Side chains at a nanobody interface with 5-hydroxyisourate hydrolase

The target is 5-hydroxyisourate hydrolase, an enzyme of uric acid breakdown. The site spans several strands and their adjoining loops, together with the end of the chain.

Target sequence: MSHVTTHVLDSVHGRPAAGLSVRLLHGDVEVATGVTDADGRVSSLGPDQLHEGTYQLVFATGAWFADRGIATFYPEVRIAFGVDGDPHYHVPLLLSPFGYSTYRGS

Starting nanobody sequence: EVQLVESGGGLVQPGRSLTLSCAASGSTSSIYLDGWYRQAPGKQRELVAAIVADITIYADSVKGRFTISRDNAKNSIYLQMNSLRPEDTALYYCAREDWSSGPEIYWGQGTQVTVSS

This is the structural model for those sequences.
């Protein structure tokens, strides 16, 4: 299990967002890439342990919607987060063509 | 360990209603995505409805007919199913995904819903 995981749901159609490309960045450096599976999850997105610092997940939402013939405001979605000693970071995305949400618990 | 127990399934006529319940136990996490999934014979399991914080999500096939709700005091998740159709026939599963420290996902054993004349 990678130190960072994600789960992407299509909130308009109530289904997993399968086949969505995701990149993990540390600064401008790409640490890992993945593609969401049939359940909308990435099974491996970088190493089991990341160095502390600021990272971004970059979701290729524009391409994903374009493949489905859907117009969107978001050519991509970027979510920055800090890695600072927790054993795991789950960074989910609720996605629609003109809105999105992410959550982190305490 | 989170445990989920579904109830409320049964045999009903088309156009009728059922309420499914899911009792959760063993959890102390602050953020969960809770959902109902269904699997008909020979088909893949599909999301029916989900709830996280105050956001609800519905599959196109059930919008306007089904309502998901959550009672945090009772640690219970509900699916109100109205205007049932034969194509709603499936084994319905409750699921809980920990969105705070995840990606742990917990499944119930399922409750059968059969809609036929």

Numbering runs sequentially along each chain and follows no antibody scheme. The target offers polar side chains at H7, H13, R41, H88 and H90, nonpolar surface at L9, P92, L94 and Y103, and a tail ending in R104, G105 and S106. The binder faces these with its three variable loops, CDR1 to CDR3, and part of its framework. All structures and outcomes here come from computation, and none has been measured.

Step 1. What happens when W99Y puts a smaller aromatic side chain into the binder's CDR3? Result: a large predicted loss, so the starting design remains the running best. W99 rests against target H90, P92, L94 and Y103, whereas the tyrosine variant cannot be placed reliably. Tryptophan's two fused rings probably cover this largely nonpolar patch in a way that a single ring cannot.

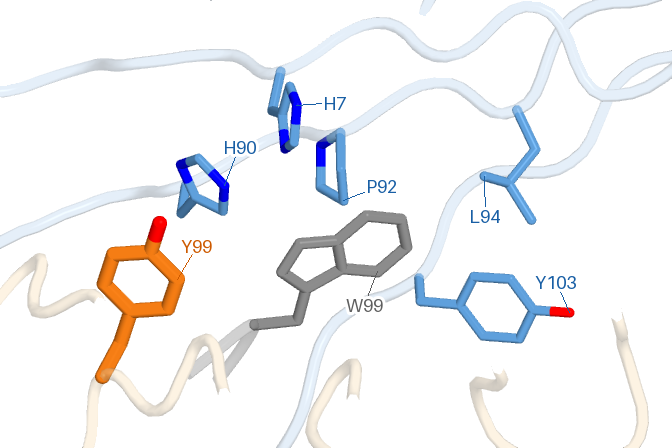
W99Y beside target H7, H90, P92, L94 and Y103, with the old side chain gray, the new one orange and target residues blue. Dashes in these pictures mark polar contacts in a single prediction; some don't hold up in repeat predictions, and the text doesn't count them.

Step 2. How does the binder fare with S30D + D98G + G102H, spread over CDR1 and CDR3? Result: it is far less likely to bind, by the model, and all three are dropped. Binder S30 hydrogen-bonds to the backbone of target S106, D98 grazes target H90, and the G102 backbone hydrogen-bonds to target H88. No dependable complex emerges afterward. Altered charge or loop flexibility could be responsible, but no single substitution can be blamed.

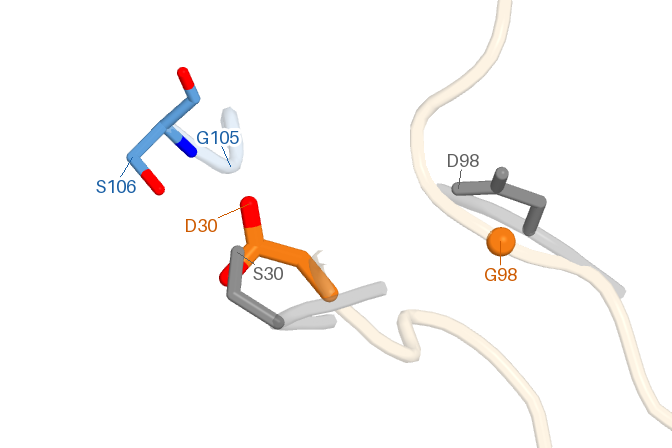
S30D + D98G shown with target G105 and S106.

Step 3. What does E97D do, keeping a negative charge in CDR3 on a shorter side chain? Result: it is predicted to be severely damaging and is set aside. Binder E97 lies against target H7, hydrogen-bonds to H7 and H90, and forms a salt bridge with R41. With aspartate, the binder's placement becomes uncertain. Since the charge is unchanged, glutamate's reach seems to matter.

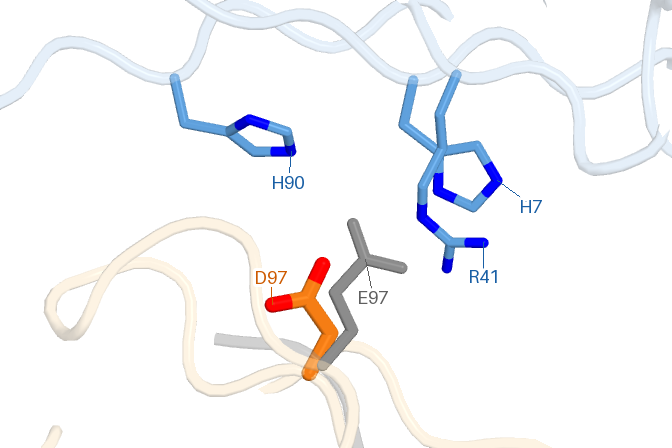
E97D among target H7, R41 and H90.

Step 4. Suppose I31F trades a branched side chain in CDR1 for an aromatic one: what follows? Result: a predicted gain, and this variant becomes the running best. Binder I31 lies against target G105, while F31 meets target Y103. Elsewhere, binder P103 picks up contact with target H90. A phenyl ring plausibly makes a good partner for the tyrosine ring, though the adjustment in CDR3 may contribute.

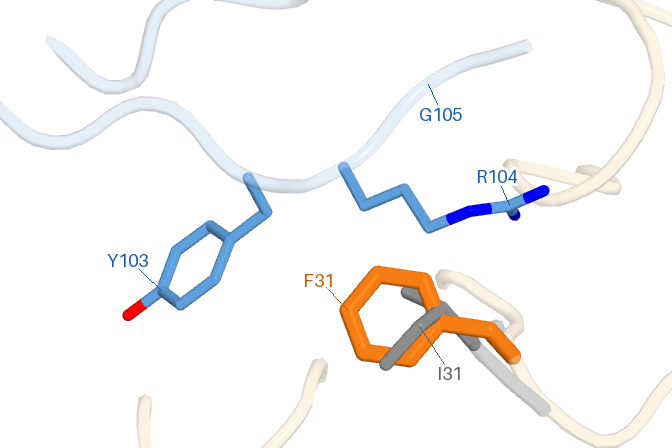
I31F near target Y103, R104 and G105.

Step 5. What comes of placing a charge in CDR2 with I57D? Result: the variant underperforms badly in silico, so isoleucine stays. Binder I57 nestles against target S11, G14 and L94, and the aspartate version finds no convincing fit. A carboxylate is costly to strip of water, and it would likely get little in return beside a leucine.

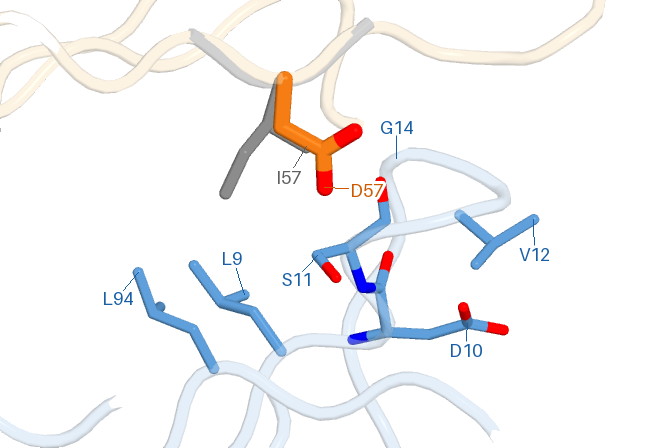
I57D with target L9, S11, G14 and L94.

Step 6. And A59Y, which enlarges a small CDR2 side chain? Result: binding becomes much less likely, by the model, and alanine is kept. Binder A59 only brushes target H13 and G14, and the tyrosine variant yields no trustworthy arrangement. Light contact need not mean spare room: the ring may crowd this stretch of the target, where neighbouring binder D60 hydrogen-bonds to H13.

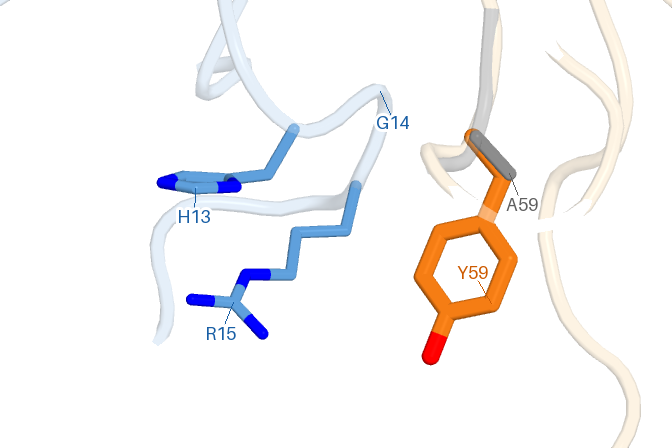
A59Y next to target H13, G14 and R15.

Step 7. Where does I57H + S100L + S101E, across CDR2 and CDR3, take the design? Result: to a large predicted loss, leaving the running best unchanged. Beforehand, binder I57 contacts target S11, G14 and L94, the S100 backbone hydrogen-bonds to target R104, and S101 skims target H88. The new complex is too uncertain to read. Added polarity at position 57 would fit step 5, but either CDR3 substitution could also be costly.

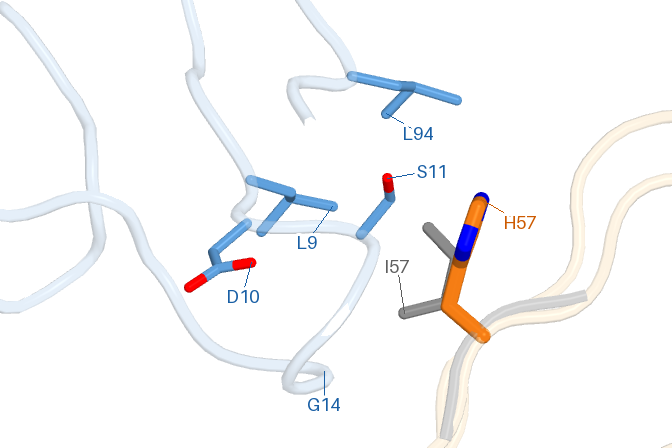
I57H alongside target L9, S11, G14 and L94.

Step 8. What is the effect of S29F, another phenylalanine in CDR1? Result: it is predicted to be very damaging to this running best and is not adopted. Binder S29 has no consistent contact with the target, and the F29 variant has no reliable placement. The contacts do not explain the loss.

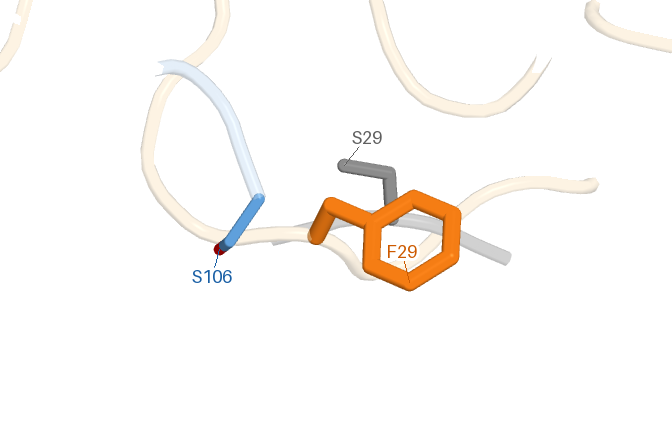
S29F shown with target S106.

Step 9. How about the same exchange in CDR3, S101F? Result: the design is much less likely to bind, by the model, so the substitution is discarded. Binder S101 makes only glancing contact with target H88, and with phenylalanine no clear binding geometry appears. A rigid, nonpolar ring may be poorly suited to the polar surroundings of target D86, H88 and S106.

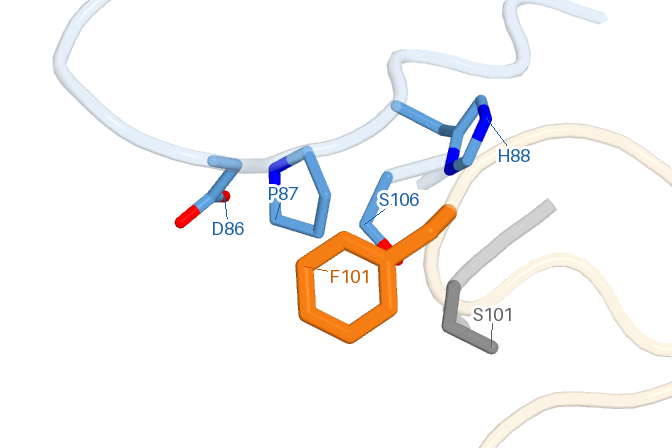
S101F near target D86, P87, H88 and S106.

Step 10. What if W99L makes this CDR3 side chain aliphatic while keeping it hydrophobic? Result: a steep predicted loss, and tryptophan is retained. In place of W99's contacts with target H90, P92, L94 and Y103, there is no credible interface to inspect. Taken with step 1, this suggests that neither aromaticity nor hydrophobicity is enough without the breadth of the indole.

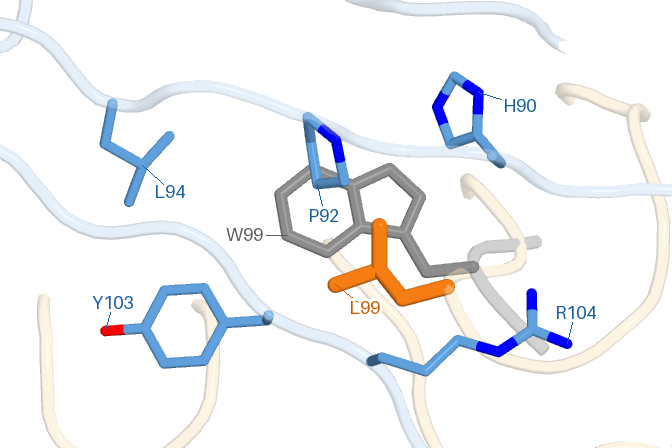
W99L with target H90, P92, L94, Y103 and R104.

Step 11. How does CDR3 respond to S100P? Result: the variant underperforms by a wide margin in silico and is left behind. Binder S100 hydrogen-bonds through its backbone to target R104, while the proline variant cannot be positioned with any certainty. Proline lacks an amide hydrogen and restricts backbone angles, either of which could upset such a bond.

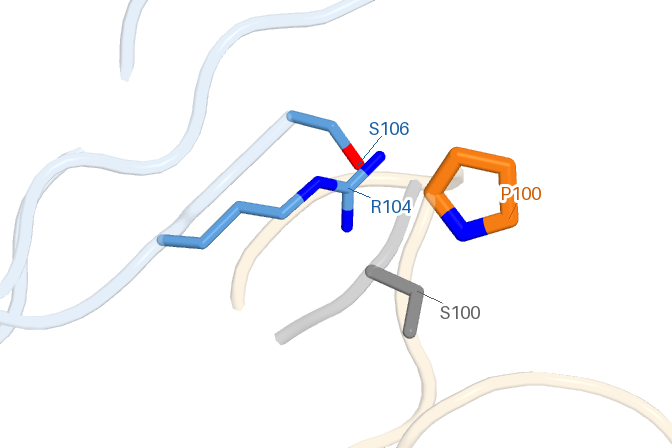
S100P beside target R104 and S106.

Step 12. What does E97H bring, with an imidazole replacing an acid in CDR3? Result: another large predicted loss, so glutamate remains. Binder E97 has hydrogen bonds to target H7 and H90 and a salt bridge to R41, but the histidine variant settles into no dependable complex. Histidine can hydrogen-bond yet carries no negative charge. Together with step 3, this implies a need for both charge and length.

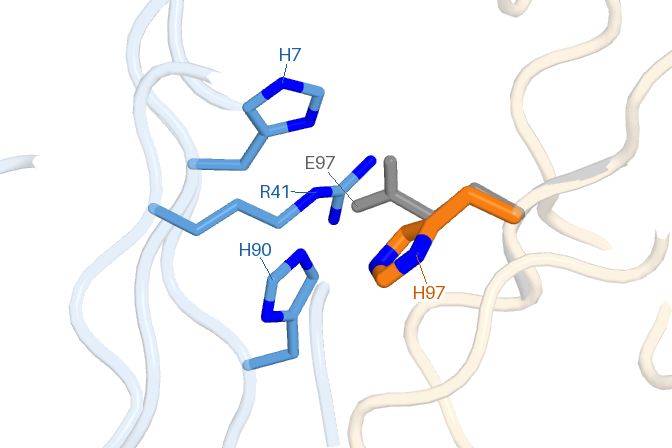
E97H among target H7, R41 and H90.

Step 13. What happens when S101R + P103G + E104K makes CDR3 more positive and more flexible? Result: the variant outperforms the running best in silico and replaces it. Where binder S101 grazes target H88 alone, R101 lightly touches H88, Y89, H90, R104 and S106. Binder P103 sits against target M1 and H90, whereas G103 merely skirts R41 and H90. Position 104 has no lasting contact either way, and binder L33 gains contact with target L9. A freer loop or the shift in charge may help, but the credit cannot be divided.

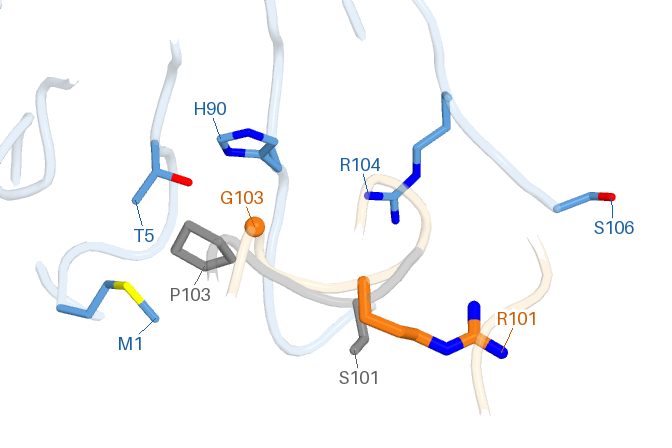
S101R + P103G with target M1, T5, H90, R104 and S106.

Step 14. What should we expect from A53R + W99L + R101S, in CDR2 and CDR3? Result: the set is predicted to be highly damaging and is not carried forward. Binder A53 rests on target Y103, and R101 has only its light contacts. Binder W99 covers its usual patch and also shares a backbone hydrogen bond with target G105. The variant gives no reliable structure for comparison. Given step 10, W99L could account for the loss, although it is not isolated here.

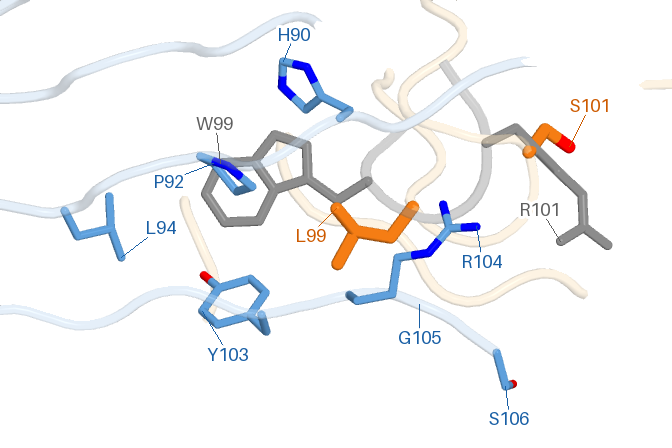
W99L + R101S near target H90, P92, L94, Y103 and G105.

Step 15. How does S29F in CDR1 fare on the present running best? Result: it is predicted to be advantageous, and the variant becomes the running best. Neither serine nor phenylalanine here keeps steady contact with the target, and binder L33 loses its contact with target L9, so these contacts leave the gain unexplained. The background differs from step 8 only by the CDR3 substitutions of step 13, showing how strongly a predicted effect can depend on the rest of the binder.

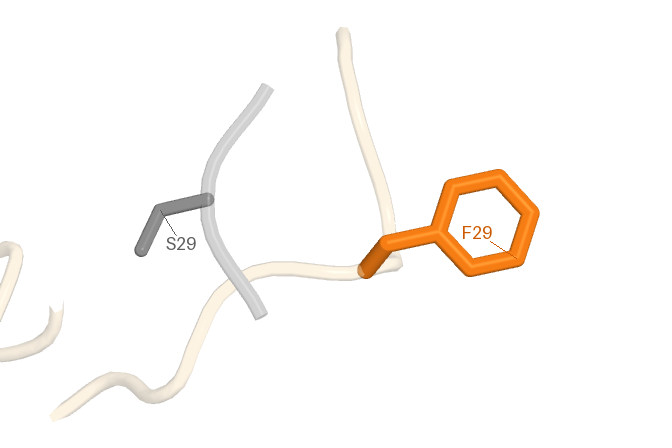
S29F, with no target residue close enough to be drawn.

Step 16. With F29 in place, what does A53R + W99L + R101S do? Result: a large predicted loss, and the running best stands. Binder R53 presses on target Y103, which A53 now only brushes, and binder V52 joins it there. L99 keeps target P92, Y103 and the backbone bond to G105 but gives up H90 and L94, and binder I55 also loses target L94. The salt bridge that R101 now makes with target D86 gives way to faint serine contacts with target P87, H88 and R104. Extra contact at Y103 apparently cannot repay these losses.

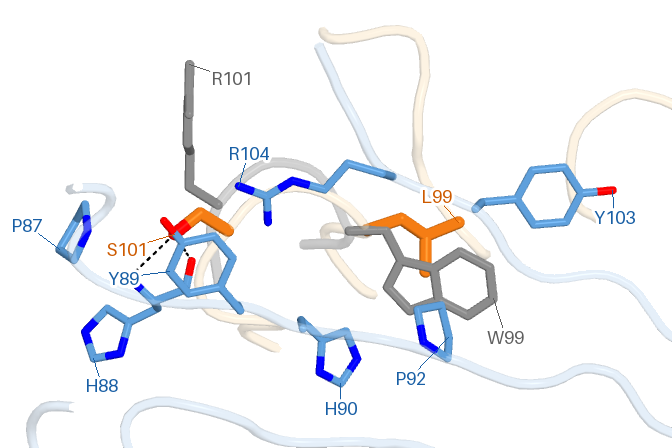
W99L + R101S with target P87, H88, H90, P92, Y103 and R104.

The best design overall is that of step 15, carrying S29F + I31F + S101R + P103G + E104K. By the model, it is far more likely to bind than the start, and its interface is predicted with confidence.

Final nanobody sequence: EVQLVESGGGLVQPGRSLTLSCAASGSTFSFYLDGWYRQAPGKQRELVAAIVADITIYADSVKGRFTISRDNAKNSIYLQMNSLRPEDTALYYCAREDWSRGGKIYWGQGTQVTVSS

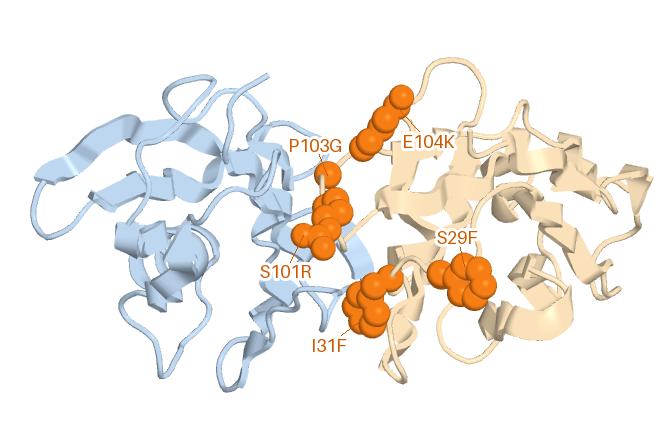
The whole final complex, with the target pale blue, the binder pale orange and the side chains that differ from the start as orange spheres.

What, then, does this target want from a binder? The predictions favor tryptophan at binder position 99, spanning target H90, P92, L94 and Y103, and glutamate at 97, reaching target H7, H90 and R41. They favor nonpolar isoleucine at 57 against target S11, G14 and L94, and phenylalanine at 31 against target Y103 and G105. Alanine suits position 59, and serine suits 100, with its backbone bond to target R104. Arginine at 101 pairs with target D86, though its predicted benefit is seen only together with binder G103 and K104.

Other binder residues support the modelled interface without having been varied. I55 lies on target L94 and Y103, and I105 on target R41. Binder Y58, D60 and K63 hydrogen-bond to target G14, H13 and V12 respectively, and framework R45 forms a salt bridge with target D39.

The predictions disfavor a smaller side chain at binder position 99, a shorter or uncharged one at 97, an acid at 57, a bulky ring at 59 or 101, and proline at 100. Phenylalanine at 29 is favored only with the altered CDR3, so its value should not be assumed in another background.